# Side-chain replacements in an antibody designed against TEN1

A methionine on one strand of CST complex subunit TEN1, from Paramuricea clavata, lies against two tyrosines of our starting antibody Fv. Around it, the site spans neighboring strands and a helical stretch that mixes leucines with polar residues. All structures and binding outcomes here are computed, not measured.

Target sequence: MASKEESEKTADVKYCQILSINEINSACLLYEDRAIRTWGKVISHDIHTQQAIVMDDAGEKLSVNTANIEPYGFTLGLYYNLIGDMVKSEKSIMTLQVRTVTCIDELDIDLFVKALELRRKFLNEKVT

Starting antibody: VH: QVQLVQSGAEVKKPGSSVKVSCKASGGSSSLLAASWVRQAPGQGLEWMGGINLYFDDINYAQKFQGRVTITADESSAYMELSSLRSEDTAVYYCATGAYAYSPRLFEYWGQGTLVTVSS VL: DIQMTQSPSTLSASVGDRVTITCRASQNIYTLLAWYQQKPGKAPNLLIYKASALLTGVPSRFSGSGSGTEFTLTISSLQPDDLATYYCQQAYSYLTFGQGTKVEVK

Computed backbone of the complex, before any changes:
Amino acid sequence: MASKEESEKTADVKYCQILSINEINSACLLYEDRAIRTWGKVISHDIHTQQAIVMDDAGEKLSVNTANIEPYGFTLGLYYNLIGDMVKSEKSIMTLQVRTVTCIDELDIDLFVKALELRRKFLNEKVT
Amino acid sequence: QVQLVQSGAEVKKPGSSVKVSCKASGGSSSLLAASWVRQAPGQGLEWMGGINLYFDDINYAQKFQGRVTITADESSAYMELSSLRSEDTAVYYCATGAYAYSPRLFEYWGQGTLVTVSS
Amino acid sequence: DIQMTQSPSTLSASVGDRVTITCRASQNIYTLLAWYQQKPGKAPNLLIYKASALLTGVPSRFSGSGSGTEFTLTISSLQPDDLATYYCQQAYSYLTFGQGTKVEVK
């Protein structure tokens, strides 16, 4: 019998939600064990703890577990796309356990945000 | 389940300061993020500020900038309000969420601490 | 600051009535809105977050909707336990609460 967690993971992969850090942090209860795509500026990376911190333009921060992608050469201050699963860490910190990262051009961020807004309007998408 | 227990009621004179404490207990008892919200008698809720120990972030509402100091350790949060005036008479609540991000979703609330400022 | 305006300020209704409370934001807050219930002498309780997601343990007669600048809390069939003051709270930029809506028995 498929578990609830398997069902949720399968649904999340099919409908990987594209959320800003602000949206994740404002409703983190919704996103435990969900597949998420987000973006932001990497402001720290610690290879010993396999952790990074990503920040949006409003200063909202997201903890990122980088174990699955290490070694990775983050350039601090650059923007990245991050895809992974939101998990509750050992200290009850909601952390994006990242599977994929891509460096993105800062000039492309405005276009990406506009495209996301249009996509949400076209799909009449409610973020869950 | 987290429970937040606050320090007792206080009576203060104008111009003085008050420090209210908030201790987390039960369930996951770490308190990595907390906010302070006050409510004057018969009035609505007013956010004062919040702290996140994981990110070393402290944010204050503009109205209280310069008068409020919020600190925390892993089990407790503290709010100190200085230069008290009679309009600071209110119930002061600490609040937090299940996850230690920005203290923006208040799933757990303390019982409130009445602070009365009178001459 | 983002201002949150609730209407009505006071609402009288009978047990079993459908109750609707509106909250308006001074700017787009997307779906980053929460609803709280507060009974006299008690701390607020979180009911709804992300505009429409019910916190575990909240009765299903409560629902939330809206996005952008206009949001609604609905109680499908008012119960005596629902007599309280309700607050919306935006979570987009800092935090601000609406002024509250008191629900009373007619």

H: and L: mark the antibody's heavy and light chains, and target residues have no prefix. Numbering is sequential along each chain.

## H:D57→Y + H:Y99→D

What is the net effect of H:D57→Y + H:Y99→D on binding? A large predicted loss against the starting design, which remains the current lead.

H:D57, in CDR-H2, forms a salt bridge with K61. H:Y99, in CDR-H3, rests against C28, L29, K88 and M94 and hydrogen-bonds to E32. The candidate cannot be placed reliably; losing the bridge or putting an acid near E32 could each be responsible.

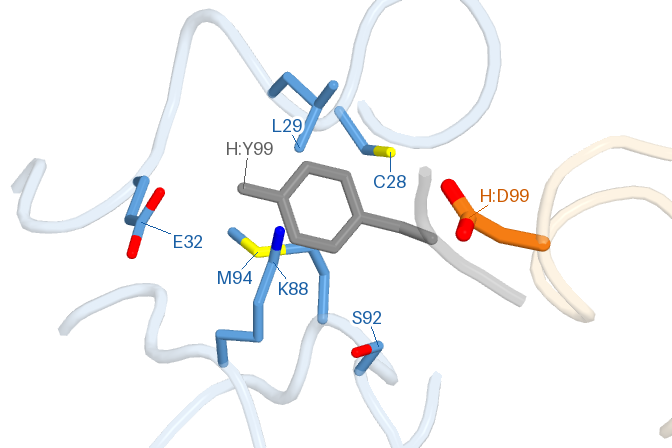
H:Y99→D beside C28, L29, E32 and M94, with the old side chain gray, the new one orange and target residues blue. The close-ups each come from a single predicted structure, whose polar contacts are dashed; the discussion ignores those that don't recur across predictions.

## H:F55→V

Should H:F55→V be considered a downgrade from the current lead? Yes, it is a predicted downgrade.

This CDR-H2 phenylalanine lies across the strand residues I53, K61, L62 and S63. Valine's position is uncertain, but it is probably too small to cover that surface.

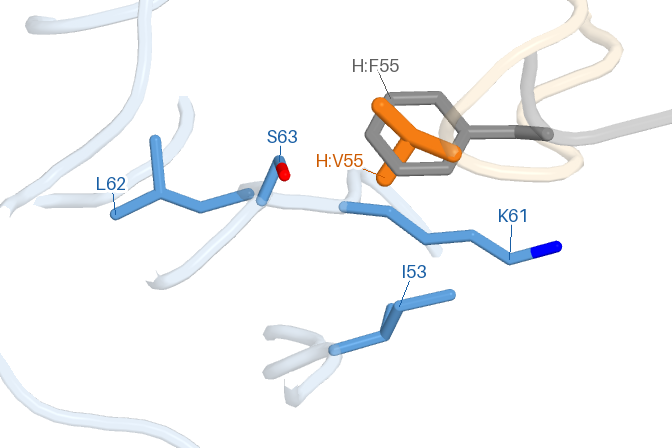
H:F55→V with I53, K61, L62 and S63.

## H:F55→Y

Does H:F55→Y reduce the antibody's hold on the target? Yes, the modelled hold weakens.

Tyrosine still touches I53, K61 and L62, and now hydrogen-bonds to the S63 backbone. Elsewhere, L:Y30 gains packing against E117, but H:Y101 loses its hydrogen bonds to the M94 and T95 backbone, which may outweigh the gains.

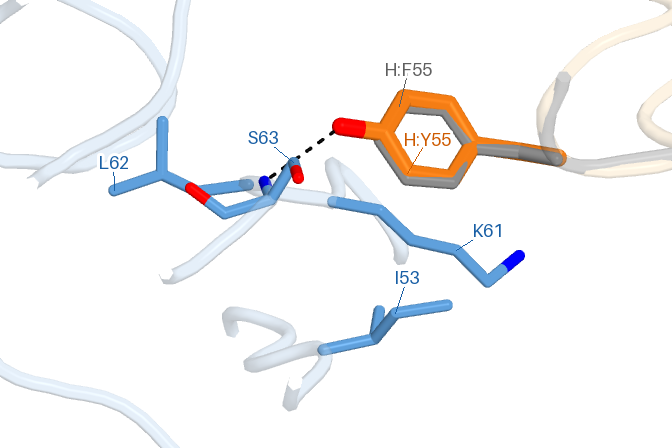
H:F55→Y beside I53, K61, L62 and S63.

## H:S102→K + H:E107→Y

Which way does H:S102→K + H:E107→Y shift affinity? Sharply downward, by prediction.

The original CDR-H3 residues only graze E60 and L29, respectively. Lysine near E60 could in principle form a salt bridge, but no dependable arrangement emerges, and the contacts leave the loss unexplained.

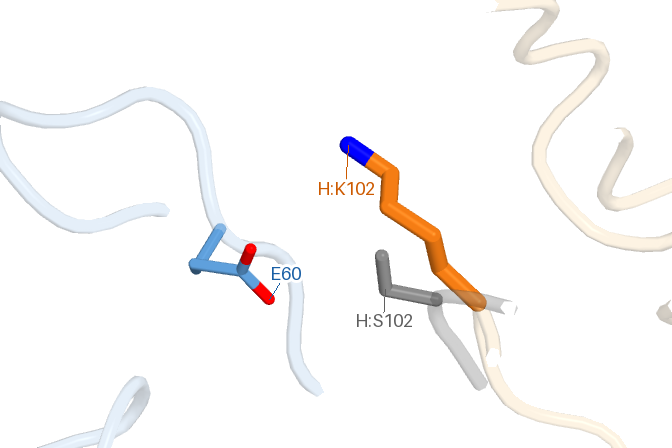
H:S102→K near E60.

## H:F55→I

Does H:F55→I outperform the current lead? No, it is predicted to bind far worse.

Isoleucine is hydrophobic, but branched where phenylalanine is flat. Its placement is unresolved, though the result suggests that the patch around I53 and L62 depends on shape as well as greasiness.

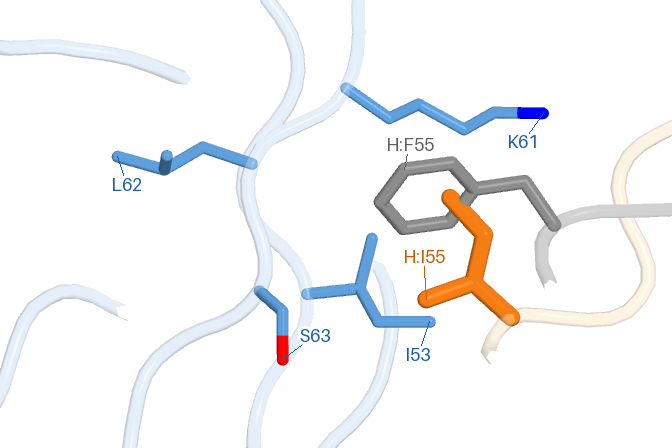
H:F55→I with I53, K61, L62 and S63.

## H:S28→N + H:L105→G

What does H:S28→N + H:L105→G do to binding overall? It brings a large computed loss.

H:S28 in CDR-H1 scarcely reaches S92, while H:L105 in CDR-H3 leans on L29. Glycine removes that hydrophobic side chain and may loosen the loop. With paired replacements and no trustworthy structure, neither can be singled out.

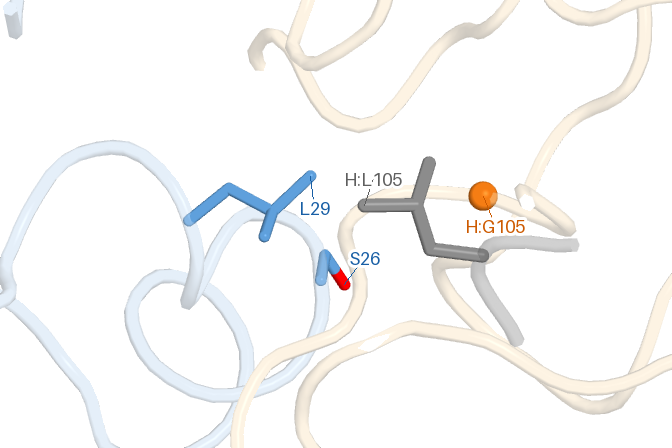
H:L105→G near S26 and L29, with the candidate overlaid on the earlier design's pose.

## L:Y92→L

Is L:Y92→L a step down from the current lead? Yes, binding is expected to suffer.

This CDR-L3 residue hydrogen-bonds to N22 through its backbone, which leucine could also do. The candidate's geometry is uncertain, and that contact does not explain the decline.

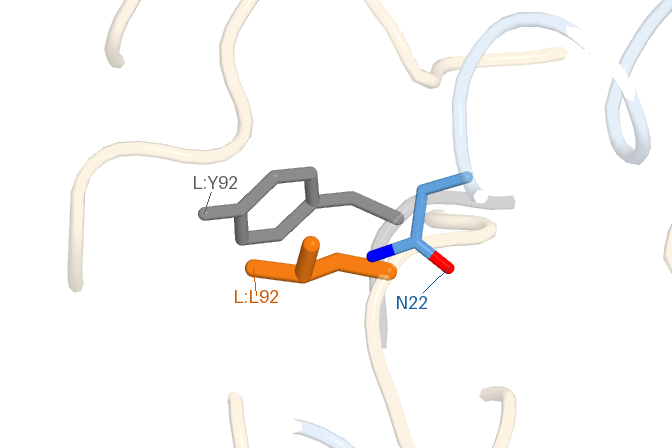
L:Y92→L next to N22.

## H:F55→Q + H:Y101→F

Does H:F55→Q + H:Y101→F loosen the antibody's grip? Yes, the predicted grip is much weaker.

H:Y101, in CDR-H3, contacts N25, L62, I93 and M94 and hydrogen-bonds to the target backbone. Phenylalanine keeps its bulk without the hydroxyl, while glutamine puts a polar amide where H:F55 covers I53 and L62. Either could hurt, and the complex is too uncertain to say which.

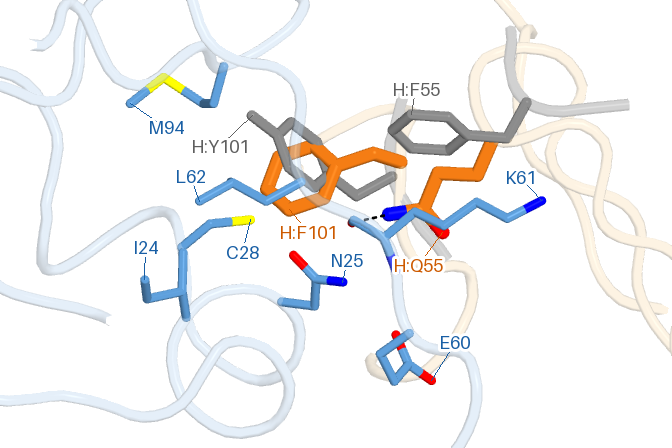
H:Y101→F and H:F55→Q among N25, C28, K61, L62 and M94.

## H:R104→G

In which direction does H:R104→G move affinity? Downward, with a large drop expected.

This CDR-H3 arginine forms a salt bridge with E60 and hydrogen-bonds to N22 and S26. Glycine has no side chain to do either, a likely reason for the drop, although the candidate has no well-defined fit.

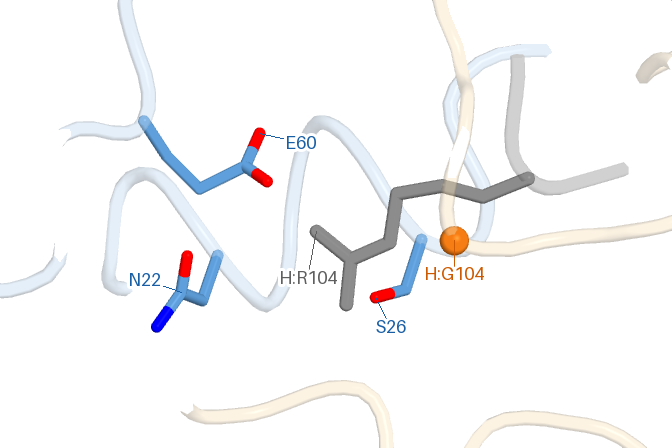
H:R104→G with N22, S26 and E60.

## H:F55→V + H:S102→Y

Is it fair to say that H:F55→V + H:S102→Y beats the current lead? No, its computed binding falls far short.

Valine again removes the ring covering the strands, and tyrosine adds bulk near E60. Neither can be located with confidence. Since H:F55→V alone costs less, the tyrosine probably adds its own penalty.

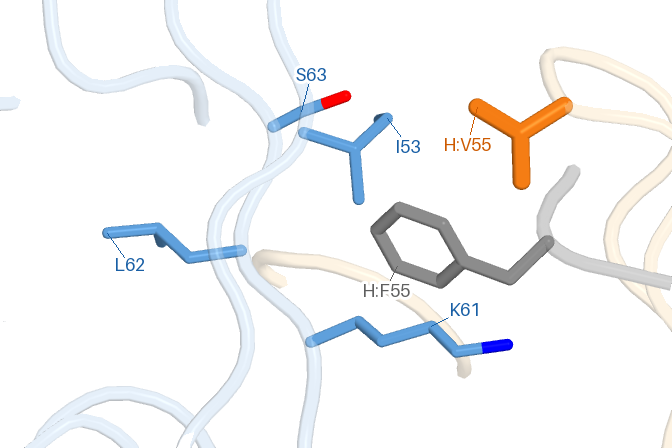
H:F55→V beside I53, K61, L62 and S63.

## H:Y101→N

What is the net effect of H:Y101→N? A large predicted gain in binding, and this candidate becomes the current lead.

Asparagine keeps contact with N25 and M94, including the hydrogen bond to the M94 backbone. It gives up L62, I93 and the bond to T95, and picks up C28. A compact amide may fit here more comfortably than a ring while still satisfying the backbone.

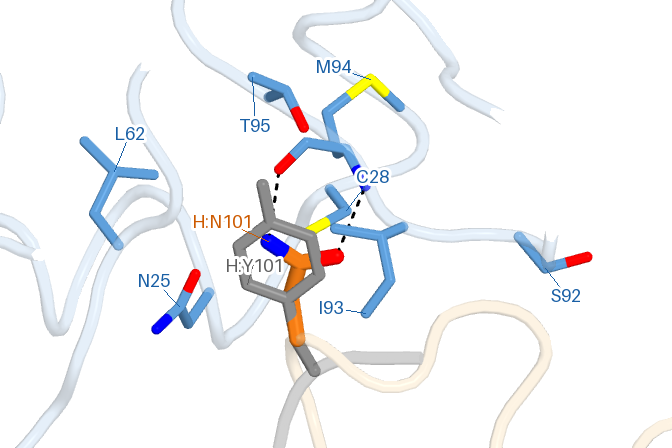
H:Y101→N among N25, C28, L62, I93, M94 and T95.

## H:Y54→F + H:N101→R

Should we count H:Y54→F + H:N101→R as a downgrade? Yes, a severe one by prediction, so the current lead stands.

H:Y54, in CDR-H2, touches S63 and I93 and hydrogen-bonds to S63; phenylalanine lacks its hydroxyl. Arginine may be too long for the space by N25, C28 and M94. No reliable structure results, and the two effects cannot be separated.

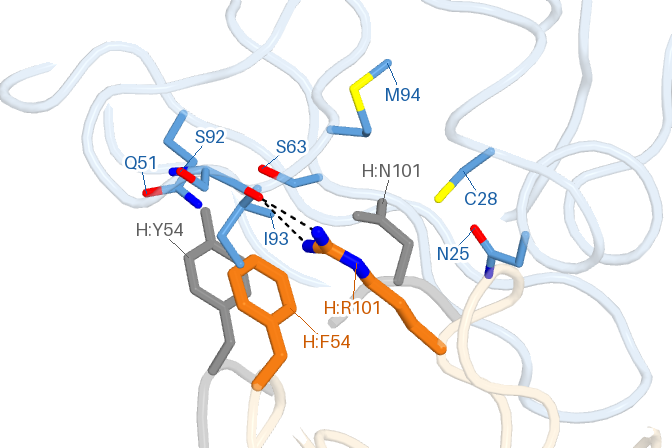
H:N101→R and H:Y54→F with N25, C28, S63, I93 and M94.

## H:L32→M + L:L32→I

Does H:L32→M + L:L32→I weaken the hold on the target? No, the modelled hold becomes firmer, and both replacements join H:Y101→N in the current lead.

In CDR-H1, leucine touches K91 and I93, whereas methionine keeps only K91. In CDR-L1, isoleucine retains N22 and E23 and adds S26. A closer fit to the helix could explain the gain, but neither replacement is tested alone.

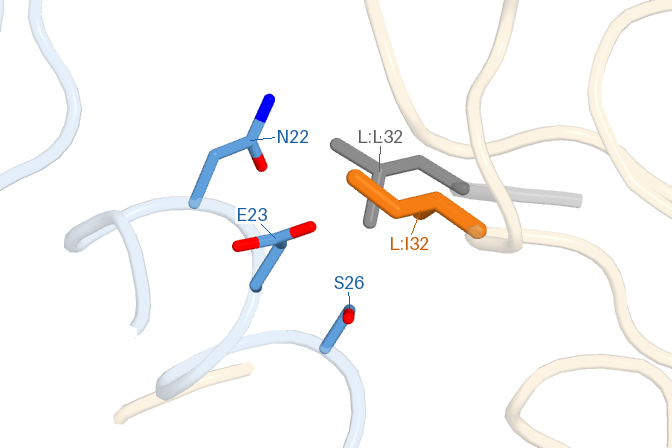
L:L32→I beside N22, E23 and S26.

## H:R104→Y

Which way does H:R104→Y push affinity? Downward, by prediction, leaving the current lead unchanged.

Tyrosine loses the E60 salt bridge and the N22 hydrogen bond and finds no lasting partner. H:F55 and H:Y99 gain contacts elsewhere, but H:M32 leaves K91, H:F55 leaves I53, and H:N101 loses a hydrogen bond to N25. A neutral ring seems a poor substitute for arginine's charge.

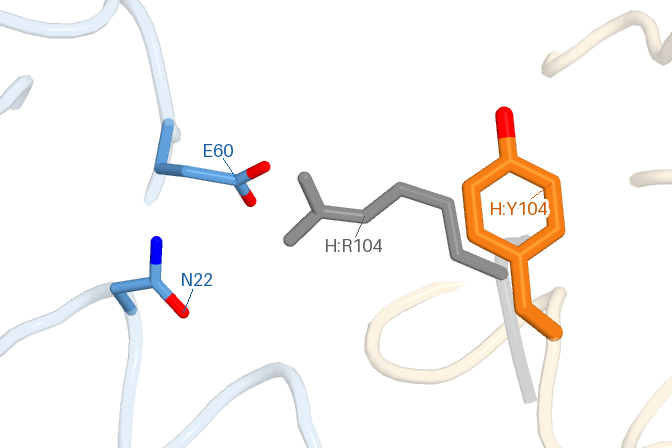
H:R104→Y near N22 and E60.

## What TEN1 asks of a binder

The best design overall carries H:L32→M + H:Y101→N + L:L32→I. Its interface is modelled with confidence, and it is predicted to bind far better than the start.

Final antibody: VH: QVQLVQSGAEVKKPGSSVKVSCKASGGSSSLMAASWVRQAPGQGLEWMGGINLYFDDINYAQKFQGRVTITADESSAYMELSSLRSEDTAVYYCATGAYANSPRLFEYWGQGTLVTVSS VL: DIQMTQSPSTLSASVGDRVTITCRASQNIYTILAWYQQKPGKAPNLLIYKASALLTGVPSRFSGSGSGTEFTLTISSLQPDDLATYYCQQAYSYLTFGQGTKVEVK

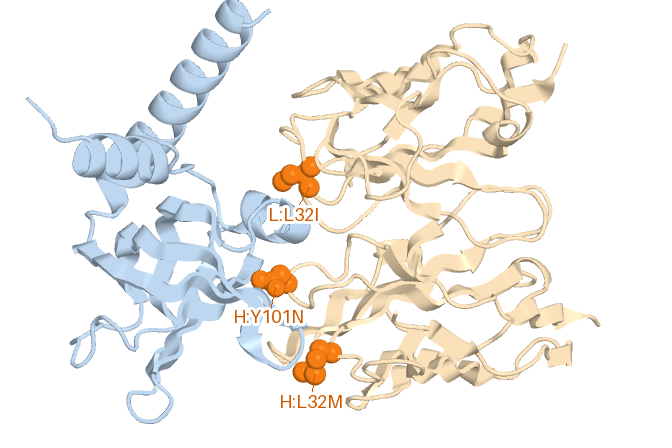
The final complex, with the target pale blue, the antibody pale orange and side chains that differ from the start as orange spheres.

The predictions favor a small amide at H:101 beside N25 and M94, phenylalanine at H:55 across the strands, and arginine at H:104 linking E60 and N22. They also favor methionine at H:32 together with isoleucine at L:32, and tyrosine over leucine at L:92.

Paired replacements give weaker support for keeping H:Y54 at S63, the acidic H:D57 opposite K61, H:Y99 and H:L105 against L29, and a small residue at H:102. Avoid branched or hydroxyl-bearing substitutes for H:F55, and avoid stripping the charge from H:R104.